Engineer: The target is the pilus assembly protein PilZ from Betaproteobacteria, possibly a single domain of it.

Target sequence: MNASALRYNMLQFSAPNVNALYAHYINKFQNGGIFVPTSRALELGAEVIVALTLPERPERFAIGGRVAWVTPAHAQHGRRQGIGVAFEADDKSKAVRAIIETTLGDMLTSGRGTQTF

Starting nanobody: QVQLQESGGGTVQPGGSLKLSCSAAPELDFSDYILGWFRQAPGQEREFVAGIGRRGRSAYYADSVKGRFTISRDNAMNAVYLQMNSVKAEDTAVYYCAAELLPLYGTVDDVEEYWGQGTQVTVSS

Here is the predicted structure of the unmutated complex.
Amino acid sequence: MNASALRYNMLQFSAPNVNALYAHYINKFQNGGIFVPTSRALELGAEVIVALTLPERPERFAIGGRVAWVTPAHAQHGRRQGIGVAFEADDKSKAVRAIIETTLGDMLTSGRGTQTF
Amino acid sequence: QVQLQESGGGTVQPGGSLKLSCSAAPELDFSDYILGWFRQAPGQEREFVAGIGRRGRSAYYADSVKGRFTISRDNAMNAVYLQMNSVKAEDTAVYYCAAELLPLYGTVDDVEEYWGQGTQVTVSS
Repeated sequence: MNASALRYNMLQFSAPNVNALYAHYINKFQNGGIFVPTSRALELGAEVIVALTLPERPERFAIGGRVAWVTPAHAQHGRRQGIGVAFEADDKSKAVRAIIETTLGDMLTSGRGTQTF
Repeated sequence: QVQLQESGGGTVQPGGSLKLSCSAAPELDFSDYILGWFRQAPGQEREFVAGIGRRGRSAYYADSVKGRFTISRDNAMNAVYLQMNSVKAEDTAVYYCAAELLPLYGTVDDVEEYWGQGTQVTVSS
């Protein structure tokens, strides 16, 4: 019937524009990553799936990863409570990472602050 | 028809143990799938029992089975297991294996979802 309970650690993030995508992309992770604002309490190392929507694209990409960063509630100026997901090294994740980095272009070298690093 | 095949069901006394297994034909490679177990007792809706992530690093349990049941997977054997310990009468149900593959492109509503036929577990004296 319905196996949606298997997706217990599924998170959703939609980047409405390129600036939001930049602020949530985690370039310092070895395989890239995405910061997801959430009040859910997930442990470091937990397996997660991110349902990710990119600016001006209709696809909801499904990317596997693990929790590698936690920002607690009431974090300092400009940072939201949430978790950083380190992407897996598989071909599916690499394809989505390439789309993200193409979308961000020169912003990747800008040095602008993000929700994580 | 490619389907999941459960085995290991049967009758067990209260407080006893039973191990369920689920496997798939080789063309359905479990290593990319989230796997789990559900159960349905007579007159009740199917309920979640346990789930396990693709790499086996995270396992999740319904409150009613925490501490008594253990889910595990063996990707090389294309199998998922449910070790049932300290069983109770309330565990009597048909147990179903389930697998989900989320597509890289498309929506999460386009998941591939597979179910087994079920295996009966009966807890009785």

Analyst: All structures and binding effects here are computed predictions, with no experimental measurement behind them.

Engineer: Numbering sequentially along each chain, what does R to G at position 55 in the binder's CDR2 do?

Analyst: It is predicted to impair binding. R55 lies against target E47, hydrogen-bonds to it through the backbone, and forms salt bridges with target E88 and D90. The variant has no reliable pose, but losing a positive charge beside this acidic patch is a plausible cause. The starting design remains the parent sequence.

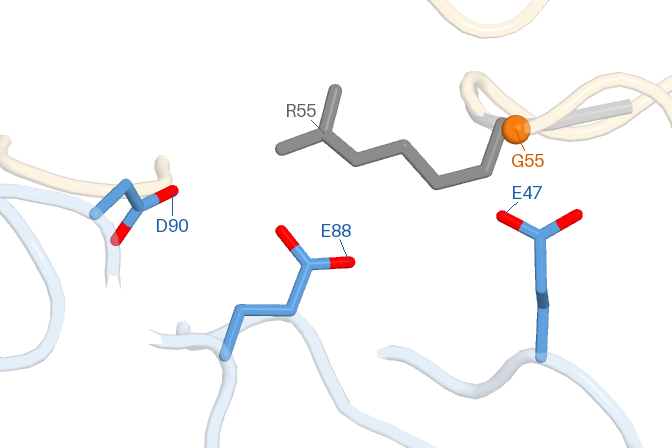
R to G at position 55, overlaid on the earlier pose near target E47, E88 and D90, with the old side chain gray, the new orange and target residues blue. In every panel, a dashed line is a polar contact in that particular model; the text counts only contacts that most of the models share.

Engineer: What about G to S at position 36 in CDR1, with S to N at position 58 in CDR2?

Analyst: The pair underperforms in silico and is dropped. In the parent sequence, G36 grazes target L6, while S58 rests on target E47 and shares hydrogen bonds with it. Larger side chains may crowd these sites, but the variant's pose is uncertain and neither substitution can be singled out.

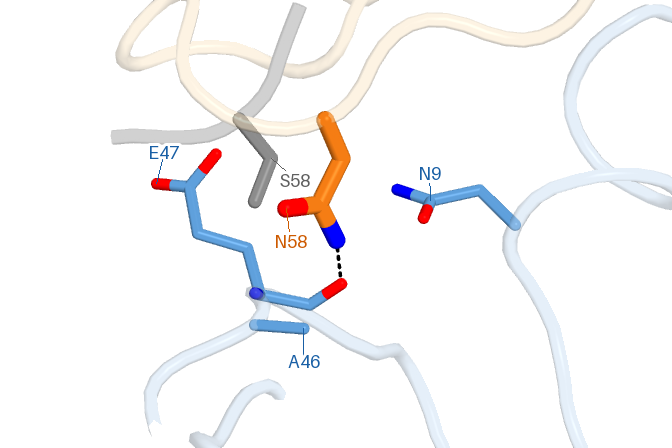
S to N at position 58, with target N9, A46 and E47.

Engineer: And R to K at position 55, with E to L at position 100 in CDR3?

Analyst: This round is predicted to improve binding. K55 keeps the backbone bond to target E47 and the salt bridge to D90, and rests against E88, which now pairs with binder R57. L100 gives up glutamate's salt bridge to target R7 but lies against L6 and R7, while binder D109 takes over the charge pairing. Leucine may suit that partly hydrophobic helix, though the credit belongs to the pair. Both enter the parent sequence.

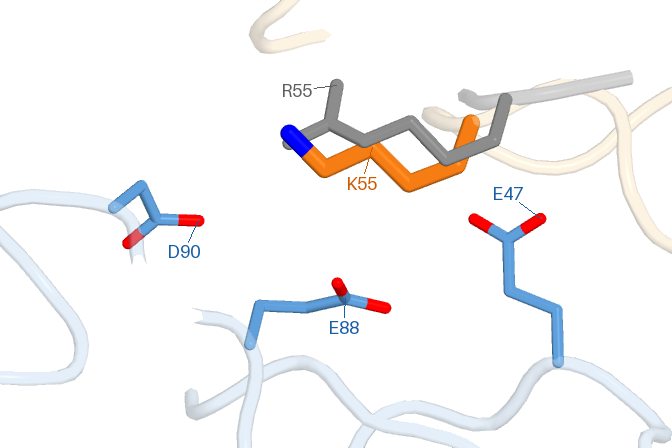
R to K at position 55, with target E47, E88 and D90.

Engineer: How does I to M at position 34 in CDR1 fare alongside R to N at position 57 in CDR2?

Analyst: It underperforms in silico, so neither is kept. M34 touches target L6 and I49 just as isoleucine does. N57 avoids having a positive charge near target R66, but loses the salt bridge to E88 and the backbone bond to E47. Those losses may outweigh the relief, although methionine could contribute too.

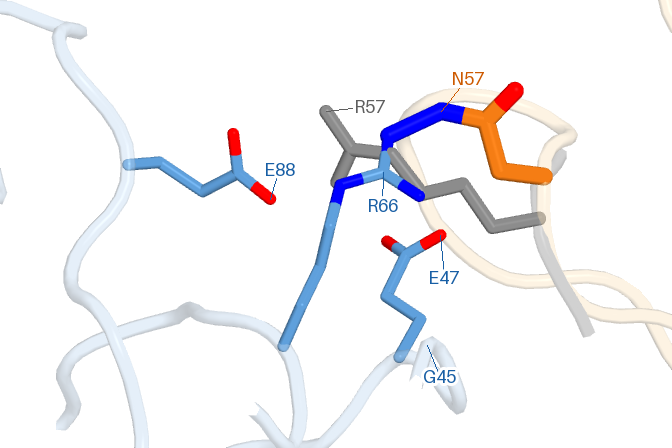
R to N at position 57, with target G45, E47, R66 and E88.

Engineer: What happens with A to G at position 98 in CDR3?

Analyst: Binding is predicted to be impaired, and alanine stays. Both residues only brush target L6. Elsewhere, binder D32 gains a salt bridge to target K92, while binder F38 and D109 lose target A3 and R7, respectively. Glycine may loosen the base of the loop, but the local contacts offer no explanation.

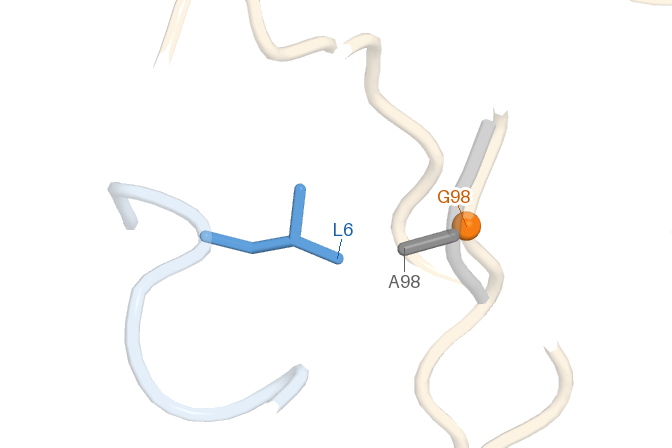
A to G at position 98, beside target L6.

Engineer: And F to L at position 30 in CDR1?

Analyst: It performs about the same in silico. Neither side chain has a lasting contact with the target, which fits the neutral result. The parent sequence keeps F30.

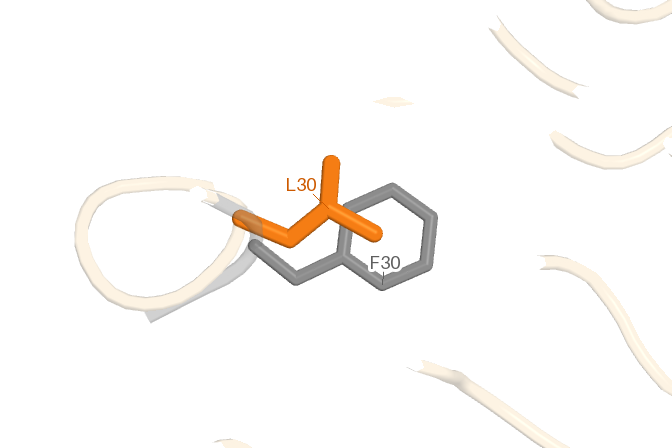
F to L at position 30, with no target residue near enough to draw.

Engineer: What does G to K at position 56 in CDR2 do?

Analyst: It is predicted to impair binding severely and is discarded. G56 hydrogen-bonds to target E47 through its backbone, and the lysine variant cannot be placed with confidence. A positive charge might seem suited to this acidic area, but the turn probably depends on glycine's small size or backbone freedom.

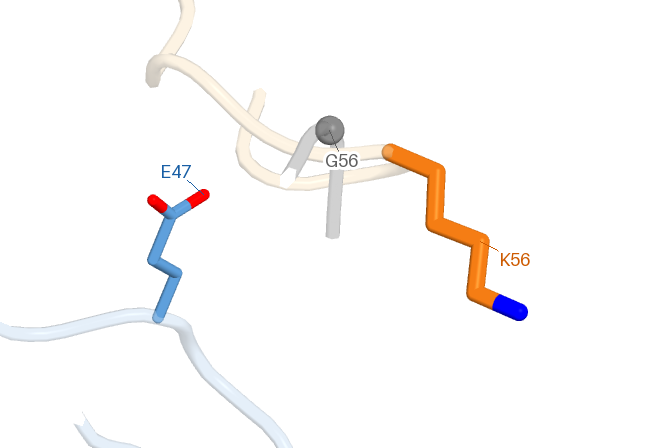
G to K at position 56, near target E47.

Engineer: How about Y to N at position 105 in CDR3?

Analyst: Predicted binding is essentially unchanged, so Y105 stays. Tyrosine rests on target E59, whereas asparagine only skims E59, R60 and F61. Binder D32 gains a salt bridge to target K92 as binder D109 loses its own to target R7. The aromatic ring appears dispensable.

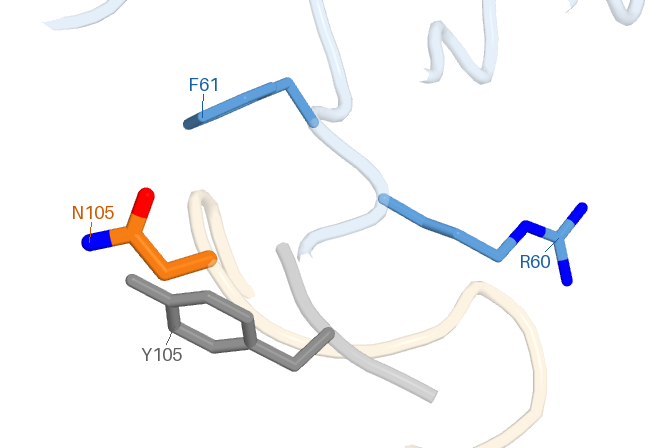
Y to N at position 105, with the old binder overlaid on the new pose near target R60 and F61.

Engineer: And Y to W at position 60 in CDR2?

Analyst: Tryptophan outperforms tyrosine in silico and joins the parent sequence. Y60 leans on target Y8, while W60 spreads across target L6, Y8 and N9 and hydrogen-bonds to the backbone of A5. The broader ring and its NH donor seem to suit this helix end, despite binder R54 losing a salt bridge to target D90.

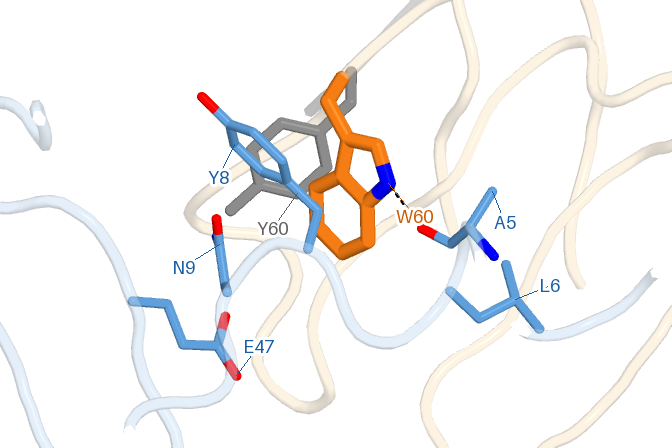
Y to W at position 60, with target A5, L6, Y8, N9 and E47.

Engineer: What comes of Y to V at position 105?

Analyst: It is predicted to improve binding and is carried forward. In the current parent sequence, Y105 touches target F61 and I99, whereas V105 sits against E59 and F61. Asparagine makes no difference earlier, so shrinking alone is unlikely to explain this. A compact hydrophobic group may fit better beside F61.

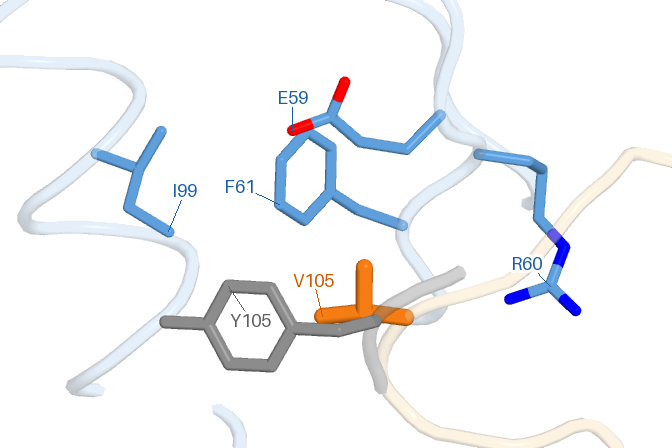
Y to V at position 105, with target E59, R60, F61 and I99.

Engineer: Take G to D at position 36 with G to Q at position 53 in CDR2.

Analyst: Together they underperform by a wide margin in silico, and both glycines stay. G36 lightly touches target L6, and G53 does the same with N9 and E47. D36 and Q53 both hydrogen-bond to target Y8, and Q53 presses on E47 and I49. However, the pose shifts, pulling binder I34 off target L6 and binder F38 off target A3 and A5. The added bulk likely disrupts a close fit.

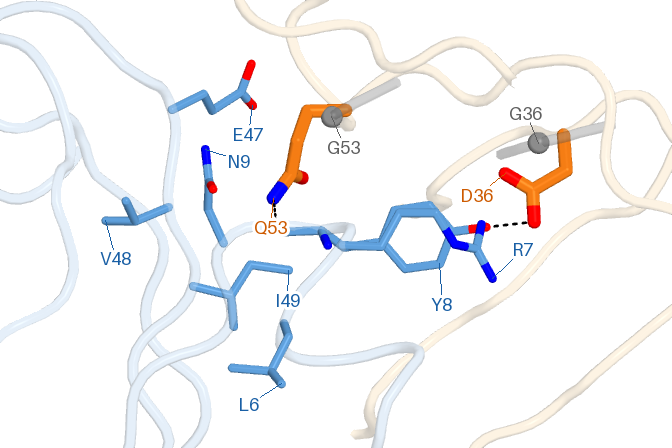
G to Q at position 53 and G to D at position 36, with target L6, R7, Y8, N9, E47, V48 and I49.

Engineer: What about W to L at position 60, with P to V at position 103 in CDR3?

Analyst: A large impairment of binding is predicted, so the parent sequence stands. L60 loses tryptophan's hydrogen bond and broad coverage, hardly reaching target A5 and Y8. V103 lacks proline's backbone bond to target R60, and binder L102 and D110 also lose hold of that arginine. Two areas suffer at once, so either substitution could be responsible.

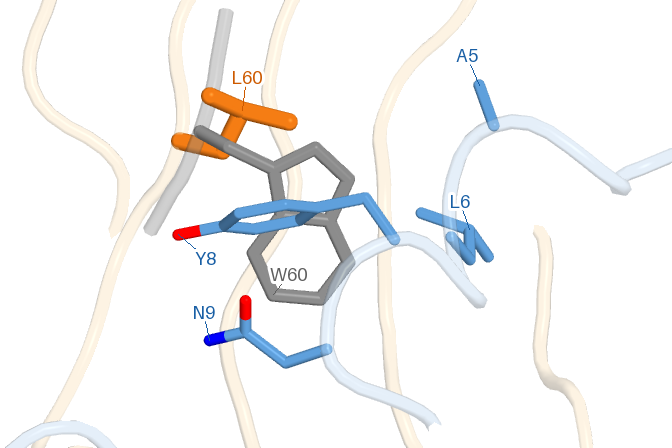
W to L at position 60, with target A5, L6, Y8 and N9.

Engineer: And I to V at position 34, with L to F at position 104 in CDR3?

Analyst: This combination outperforms the parent sequence in silico and replaces it. V34 retains target L6 and M10 but no longer reaches I49. F104 preserves leucine's backbone bond to target A62 and its contacts with K92 and V96, and adds F61. The aromatic ring may fill that site better, though valine's share is unknown. The gain comes even as binder D32 and K55 lose their salt bridges.

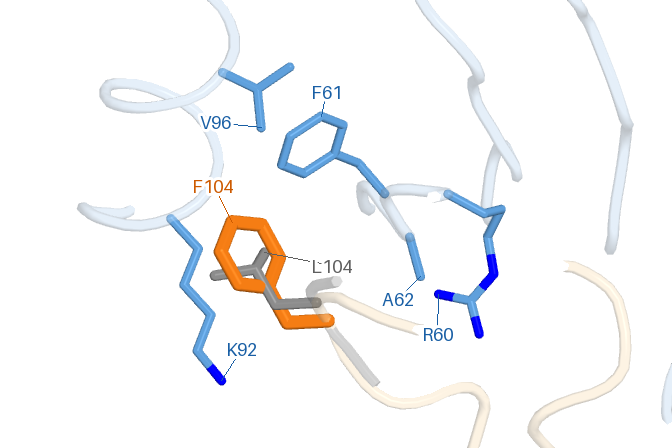
L to F at position 104, with target R60, F61, A62, K92 and V96.

Engineer: How does F to L at position 104 do with E to D at position 113, also in CDR3?

Analyst: It underperforms heavily in silico and is set aside. L104 loses target F61 while keeping A62, K92 and V96. D113 touches target A3 as glutamate does, and adds a hydrogen bond to its backbone. This fits a preference for phenylalanine at 104, but the shorter acid at 113 may also carry a cost.

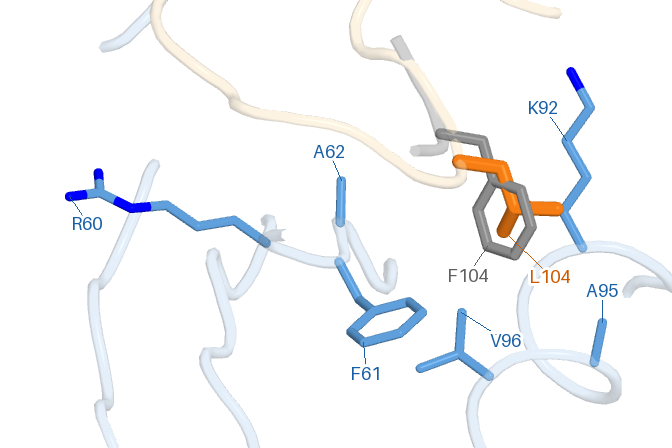
F to L at position 104, with target R60, F61, A62, K92, A95 and V96.

Engineer: What does G to R at position 53 do?

Analyst: It is predicted to impair binding sharply, and G53 stays. Where glycine just brushes target N9 and E47, arginine pushes against Y8, N9 and E47. Binder R54 gains a salt bridge to target E88 but loses I49, and binder R57 loses its backbone bond to target E47 and its contact with R66. As in the glutamine round, a long side chain here seems to displace useful contacts.

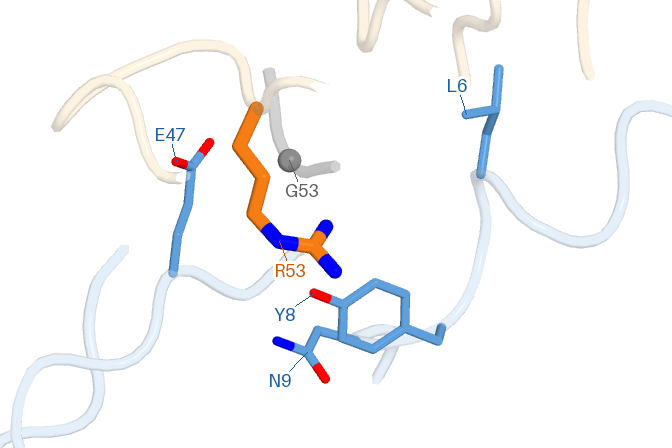
G to R at position 53, with target L6, Y8, N9 and E47.

Engineer: Which design is best overall?

Analyst: The parent sequence carrying V34, K55, W60, L100, F104 and V105. It far outperforms the start in silico, with a confidently predicted interface.

Final nanobody: QVQLQESGGGTVQPGGSLKLSCSAAPELDFSDYVLGWFRQAPGQEREFVAGIGRKGRSAWYADSVKGRFTISRDNAMNAVYLQMNSVKAEDTAVYYCAALLLPFVGTVDDVEEYWGQGTQVTVSS

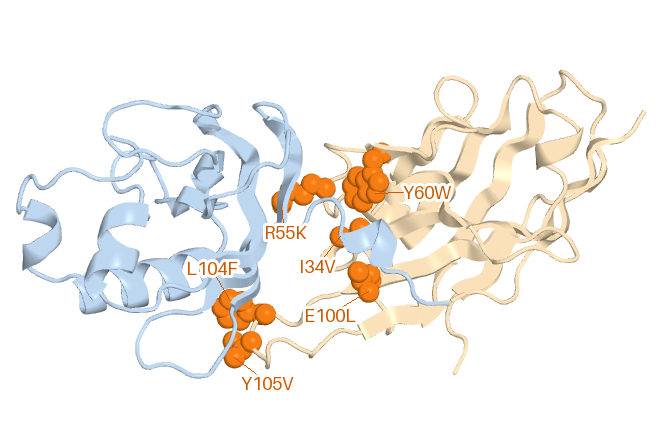
The final complex, with the target pale blue, the binder pale orange and side chains that differ from the start as orange spheres.

Engineer: What does this target want from a binder?

Analyst: The predictions favor hydrophobic coverage of the target's N-terminal segment around A3, A5 and L6. Binder V34, F38, F48, L100 and W115 supply it, together with tryptophan at 60, which adds a hydrogen bond.

At target E47 and E88, they favor a CDR2 that offers backbone hydrogen bonds and keeps positive side chains at 55 and 57. Around target F61, they favor a small hydrophobic residue at binder 105 and probably an aromatic one at 104, with CDR3 backbone bonds to target R60 and A62.

They disfavor long side chains in place of binder G53 or G56, and glycine at 55 or 98. Enlarging G36 also looks risky, though the evidence comes only from paired substitutions. Extra polar contacts are not predicted to pay when they disturb the surrounding fit.